# Varying a nanobody against UPF0235 protein CK551_01920

Target, the Planctomycetota UPF0235 protein CK551_01920: MPKIALHPDGLVLSIRVQPGARKNSIHGVHDGALKVSVQAAPEDGKANDAIMELLKKSLSIKRNQIEMLSGQTSRNKKILIRELKLEELAQKIHTLI

Starting binder, a nanobody (VHH): DVQLVESGGGLVQAGGSLGLSCAASGTIGSINIMGWYRQAPGKQREMVATSTSSGTTNYADSAKGRFTISRDNAKNTVYLQMNSLKPEDTAVYYCNYLSFDSRNYLVAYWGQGTQVTVSS

Backbone model:
Amino acid sequence: MPKIALHPDGLVLSIRVQPGARKNSIHGVHDGALKVSVQAAPEDGKANDAIMELLKKSLSIKRNQIEMLSGQTSRNKKILIRELKLEELAQKIHTLI
Amino acid sequence: DVQLVESGGGLVQAGGSLGLSCAASGTIGSINIMGWYRQAPGKQREMVATSTSSGTTNYADSAKGRFTISRDNAKNTVYLQMNSLKPEDTAVYYCNYLSFDSRNYLVAYWGQGTQVTVSS
């Protein structure tokens, strides 16, 4: 099951990224982290942009609600979600996985 | 631990209506999500409708316009009113309770399921 942490400015998701996949998708959980696949290669921030767009679309939230806190060059990333209640984020994620 | 008791399933003619109920008891968190999932024979379990403890609802496309989820937080009970039922709605309907443990992991509890059969 996914872990959702509290942050002064919102909620924190951990994600585990598979770059170079056949399609962009959210497809499960690994050790509390949301498993995310993107087609983009891992270099030059293109994978990070694809991840942010996928999260925006999948969670039905605005891009300015999403910030990458850490892991810009790592498969293990922490994402800040602003202006969303804990139970609302949990509801959205439970539907996706 | 949370225990879920479902009721309201049964046999109904196409175009008919049924109401489902699910009461949660035990260690109830103030922040929780309750809802209904269903599983038809040979198919994967799918979300039908969910409601957060603060009242935010979410519906599957197949349920929109026909089904209404509601809840009574004082009774920790969730209801699903199903109208304009179709044979395709035939499934076991499961109550789901979703909350957080002390490590902030989501924890899901499931009811035993109640059969809904829609005959033509």

The site combines a helical stretch of the target, L86 to T95, with loop residues M1 to I4, G32 and K85. Numbering is sequential along each chain, not by an antibody scheme.

All structures and binding changes here are computational predictions, not observations. Each trial alters the binder and is compared with the running best, initially the starting design.

## Trial 1: Y105F

Y105F, in CDR3, is predicted to be tolerated, with no real gain, so the running best stands. Both rings rest against the target's K3 and G32, suggesting that the tyrosine hydroxyl adds little.

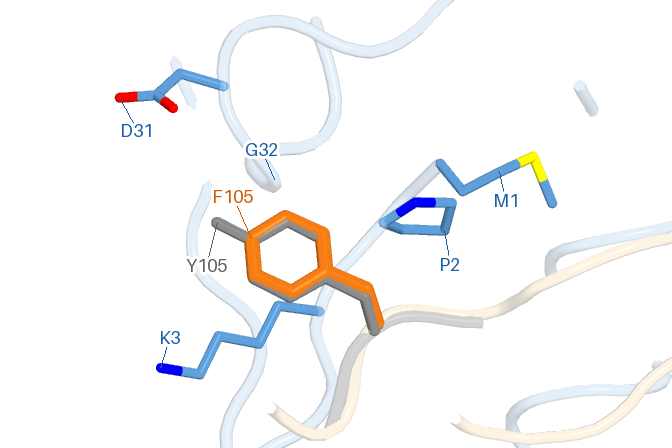
Y105F near target M1, P2, K3, D31 and G32, with the old side chain gray, the new one orange and target residues blue. Dashes in these pictures mark polar contacts in a single prediction; some don't hold up in repeat predictions, and the text doesn't count them.

## Trial 2: N104G

The calculation strongly favors N104G, which joins the running best. Before and after, this CDR3 residue forms a backbone-to-backbone hydrogen bond with target I4, so the contacts do not explain the gain. Glycine may let the loop adopt that geometry with less strain.

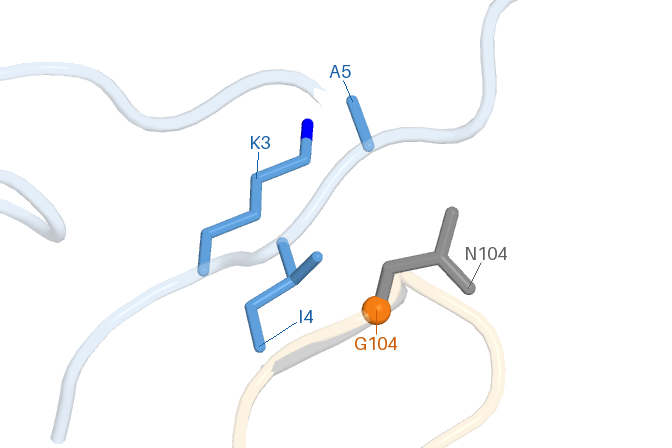
N104G near target K3, I4 and A5.

## Trial 3: T52L

T52L is predicted to be severely damaging and is dropped. The CDR2 threonine nestles against target E87 and Q91, whereas the leucine variant has no reliable modelled placement. A longer, wholly nonpolar side chain may fit poorly between these polar neighbors.

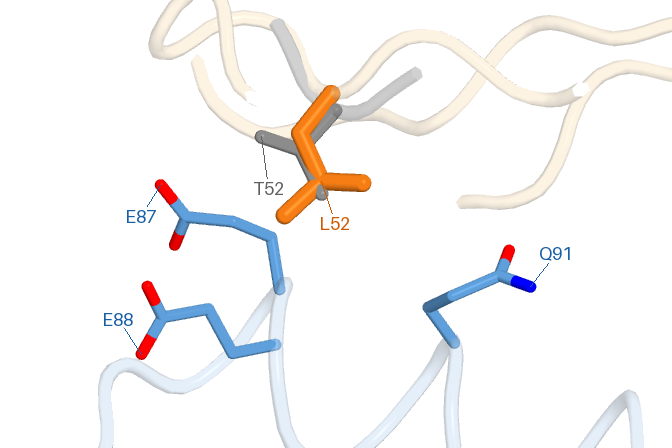
T52L near target E87, E88 and Q91.

## Trial 4: S54G

S54G leaves predicted binding essentially unchanged and is not kept. The CDR2 serine hydrogen-bonds to target E87, which glycine only grazes. The bond seems dispensable, perhaps because water can serve the glutamate equally well.

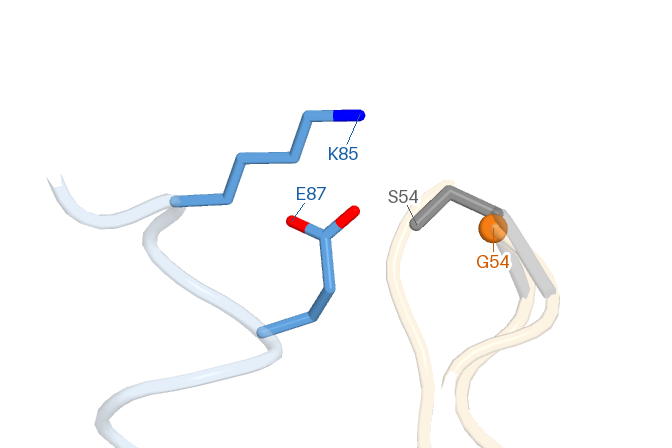
S54G near target K85 and E87.

## Trial 5: T56N

T56N is heavily disfavored by the calculation and is discarded. This CDR2 threonine both hydrogen-bonds to and presses against target E88, while its backbone bonds to Q91. With asparagine, no convincing complex emerges. Although also polar, it probably cannot reproduce threonine's compact pairing of hydroxyl and methyl.

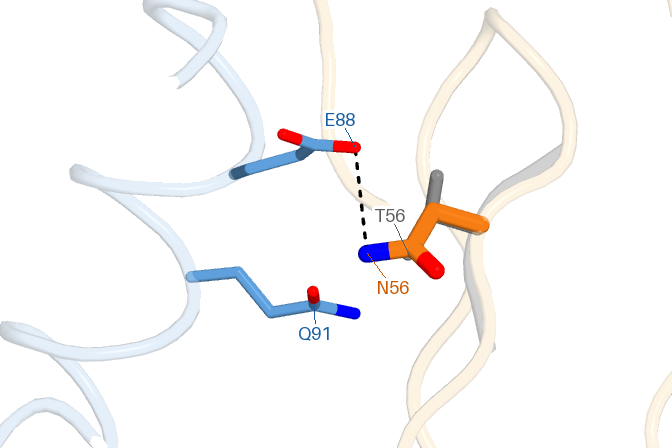
T56N near target E88 and Q91.

## Trial 6: I31L

I31L is predicted to be damaging, so isoleucine stays. In CDR1 it lies against target E87, while leucine only brushes L86 and E87. The two are isomers, so the position of the branch seems to matter.

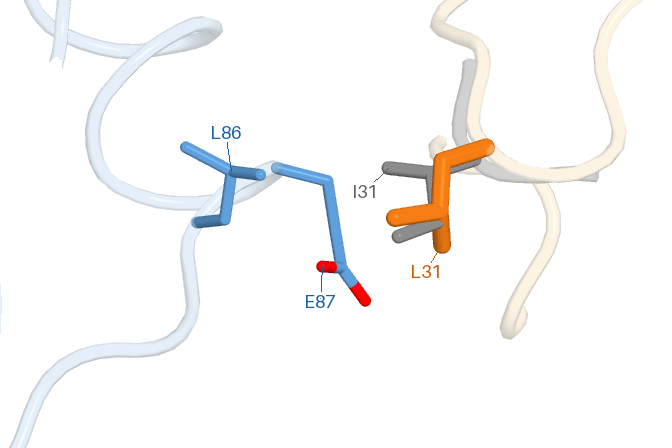
I31L near target L86 and E87.

## Trial 7: S51E, T56S, T57S and R103T

The calculation disfavors the combination of S51E, T56S, T57S and R103T, and none is kept. In CDR2, serine 56 loses threonine's bonds to target E88 and Q91, while positions 51 and 57 still only skim Q91. In CDR3, T103 gains a backbone hydrogen bond to target K3, but L98 loses contact with target A90. Position 56 is a plausible culprit, though no swap is isolated.

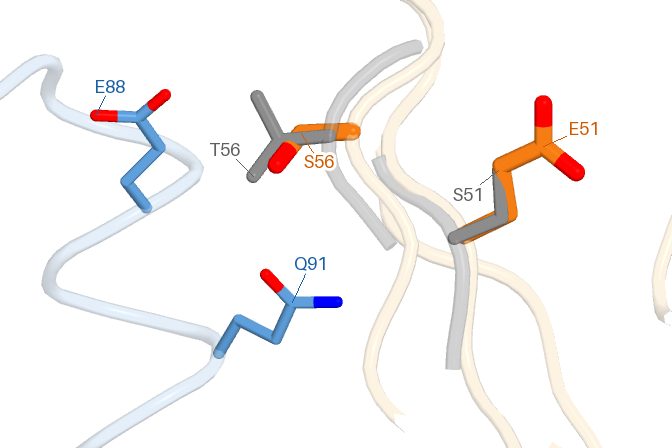
T56S and S51E near target E88 and Q91.

## Trial 8: I33R

I33R is predicted to be highly damaging and is rejected. The CDR1 isoleucine sits against target E87 and Q91, and the arginine variant cannot be placed with confidence. A salt bridge to E87 might look attractive, but arginine probably needs more room than this spot offers.

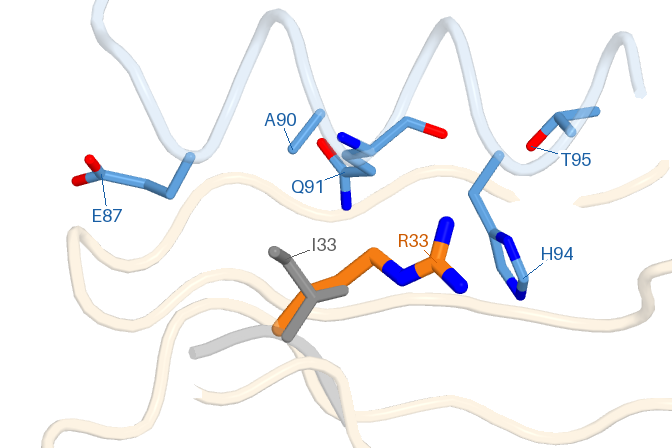
I33R, overlaid on the earlier design's pose, near target E87, A90, Q91, H94 and T95.

## Trial 9: Y105L

Y105L is strongly disfavored by the calculation, and tyrosine remains. Its ring covers target K3 and G32, whereas leucine leaves the binding arrangement uncertain. Since phenylalanine is tolerated, this patch appears to need a flat aromatic surface, beyond mere hydrophobicity.

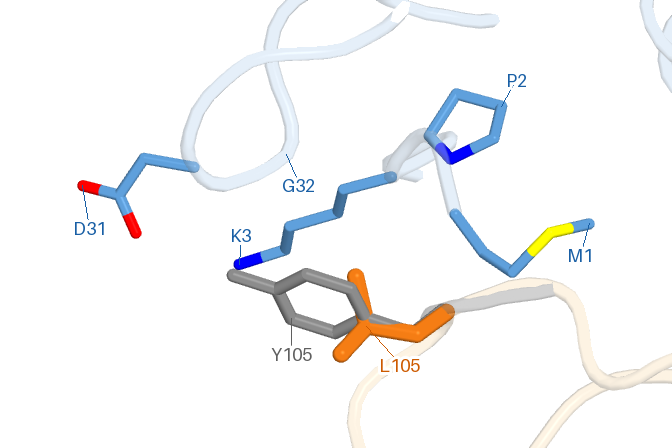
Y105L near target M1, P2, K3, D31 and G32.

## Trial 10: I33V

I33V is predicted to be advantageous and joins N104G in the running best. Valine keeps the contacts with target E87 and Q91, and the binder's T52 now also meets target E88. Trimming one carbon may let the helix settle closer, consistent with the tight space inferred from arginine.

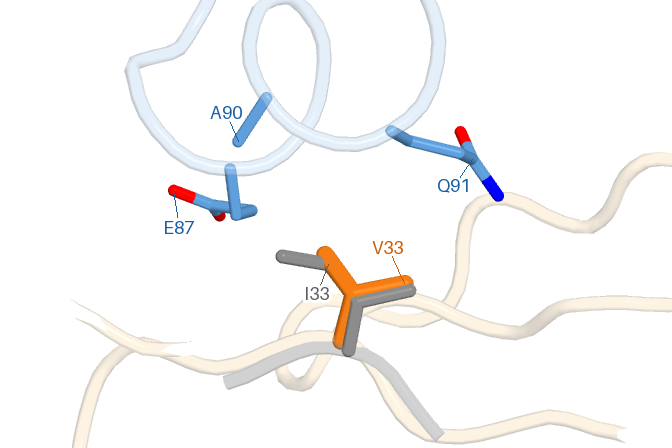
I33V near target E87, A90 and Q91.

## Trial 11: I31H, T50F, T57L and Y105E

Together, I31H, T50F, T57L and Y105E are predicted to be very damaging, and all are dropped. H31 meets target L86 and hydrogen-bonds to E87. In CDR2, F50 touches target Q91 without threonine's hydrogen bonds, and L57 has no lasting contact. E105 gives up the ring's fit against target K3 and G32, only grazing M1 to K3.

Elsewhere, the binder's N58 gains a bond to Q91 and F100 gains contact with I4, but T52 slips off E88 and Q91, and T56 loses its backbone bond to Q91. The disrupted grip on Q91 and the missing ring may both contribute.

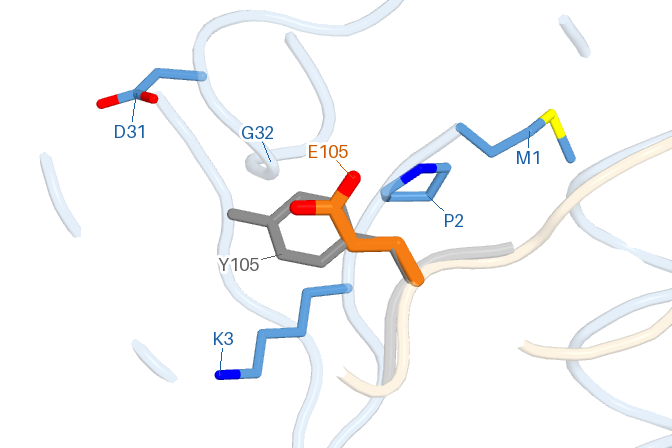
Y105E near target M1, P2, K3, D31 and G32.

## Trial 12: I31G, V33I, N58P and R103Q

The calculation strongly disfavors I31G, V33I, N58P and R103Q as a set, leaving the running best unchanged. No dependable complex is modelled. The swaps remove a side chain from against target E87, undo the favored valine, and replace CDR2's N58 and CDR3's R103, which had only marginal contacts. Proline could also distort the backbone, but blame cannot be apportioned.

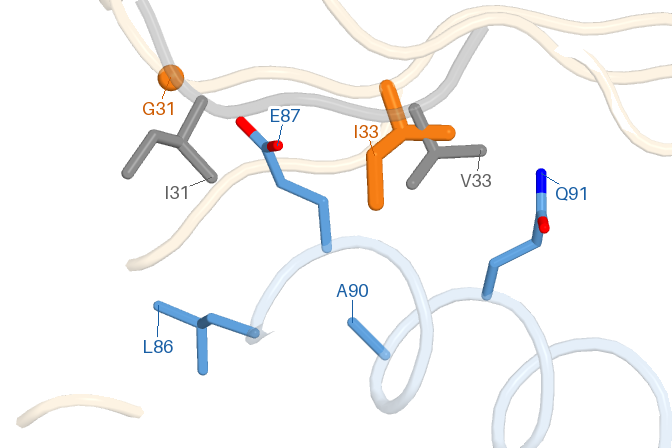
V33I and I31G near target L86, E87, A90 and Q91.

## Trial 13: T50L, T52H, T56H and N96L

A severely damaging effect is predicted for T50L, T52H, T56H and N96L together, so none carries forward. The three threonines engage target E87, E88 and Q91, and CDR3's N96 hydrogen-bonds to target H94. The variant finds no trustworthy placement, plausibly because of added bulk and lost hydrogen bonds.

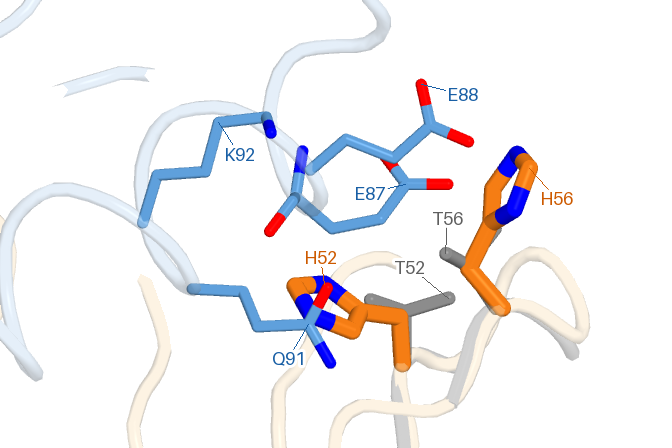
T52H and T56H, overlaid on the earlier design's pose, near target E87, E88, Q91 and K92.

## Trial 14: N58I

N58I is predicted to be tolerated but brings no clear benefit, and is not adopted. Asparagine lightly touches target Q91 and T95, while isoleucine settles against Q91. A closer contact need not improve a design.

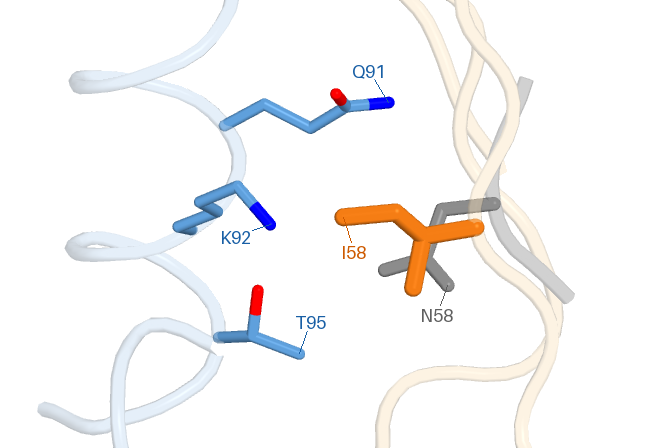
N58I near target Q91, K92 and T95.

## Trial 15: Y105F

Y105F, now in the presence of G104 and V33, is again neutral in the calculation, and the running best holds. Either ring lies against target K3 and G32, reinforcing the inference that the hydroxyl is optional.

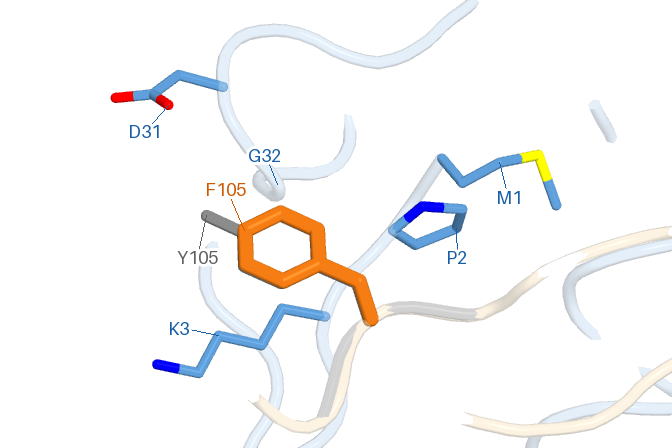
Y105F near target M1, P2, K3, D31 and G32.

## Trial 16: G29S, S51H, N58I and Y105F

G29S, S51H, N58I and Y105F are jointly predicted to be advantageous, and all enter the running best. Position 29, in CDR1, still makes no stable target contact, and position 51 still only skims target Q91. I58 rests on Q91, and F105 on target K3 and G32.

Elsewhere, framework Y37 gains a hydrogen bond to target H94, framework M47 meets T95, and T50 presses against Q91. The binder's N96 loses its bond to H94, and L98 its contact with A90. N58I and Y105F are each neutral alone, so the gain may come from the other swaps or from the combination reseating the helix.

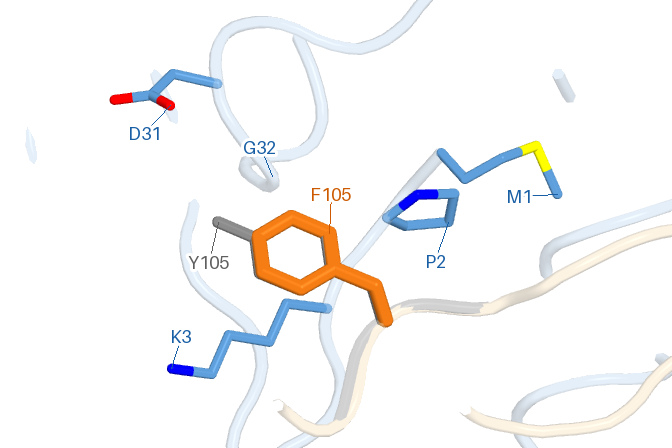
Y105F near target M1, P2, K3, D31 and G32.

## Trial 17: N32I, S53P, N96G and F100G

N32I, S53P, N96G and F100G are collectively predicted to be highly damaging and are discarded. The resulting complex is too uncertain to read. Previously, N32 in CDR1 and S53 in CDR2 only grazed target E87, as N96 did H94, whereas CDR3's F100 lay against target I4, L86 and A90. Losing that ring is a likely cause, though it is not tested alone.

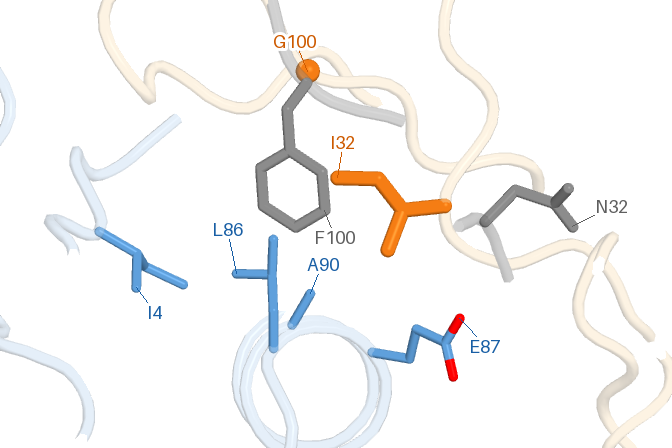
F100G and N32I near target I4, L86, E87 and A90.

## The overall best design

The design from trial 16 carries G29S, I33V, S51H, N58I, N104G and Y105F. The calculation strongly favors it over the start and models its interface with confidence.

Final sequence: DVQLVESGGGLVQAGGSLGLSCAASGTISSINVMGWYRQAPGKQREMVATHTSSGTTIYADSAKGRFTISRDNAKNTVYLQMNSLKPEDTAVYYCNYLSFDSRGFLVAYWGQGTQVTVSS

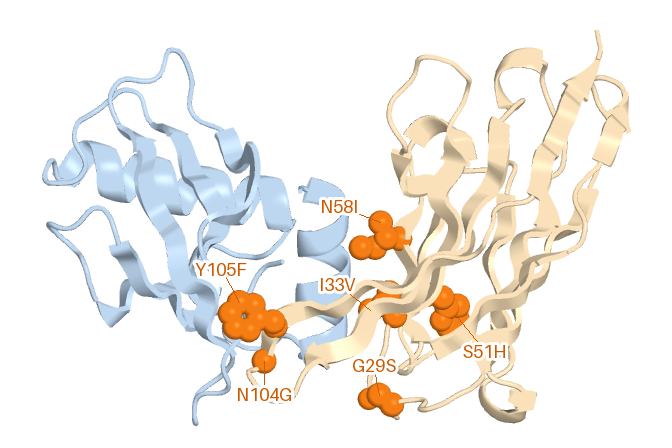
The final complex, with the target pale blue, the binder pale orange and side chains that differ from the start as orange spheres.

## What this target wants

Along the target's helix, the predictions favor compact, branched binder side chains: isoleucine at 31, valine at 33 and threonines at 50, 52 and 56. These fit around target E87, E88 and Q91, with T50 and T56 supplying hydrogen bonds. The binder's Y37, L98 and W110 surround target H94, and M47 meets T95, though none of these four is varied.

At the target's N-terminus, the predictions favor glycine at binder position 104 and an aromatic ring at 105. The backbones of G104 and L106 pair with target I4 and P2, while the nonpolar F100 and L106 bridge this segment and the helix.

Binder positions 54 and 58 appear more forgiving. The calculations argue against arginine at 33, leucine at 31, 52 or 105, and asparagine at 56. Less directly, they also warn against removing F100's ring or replacing the threonines around target Q91 with bulkier residues.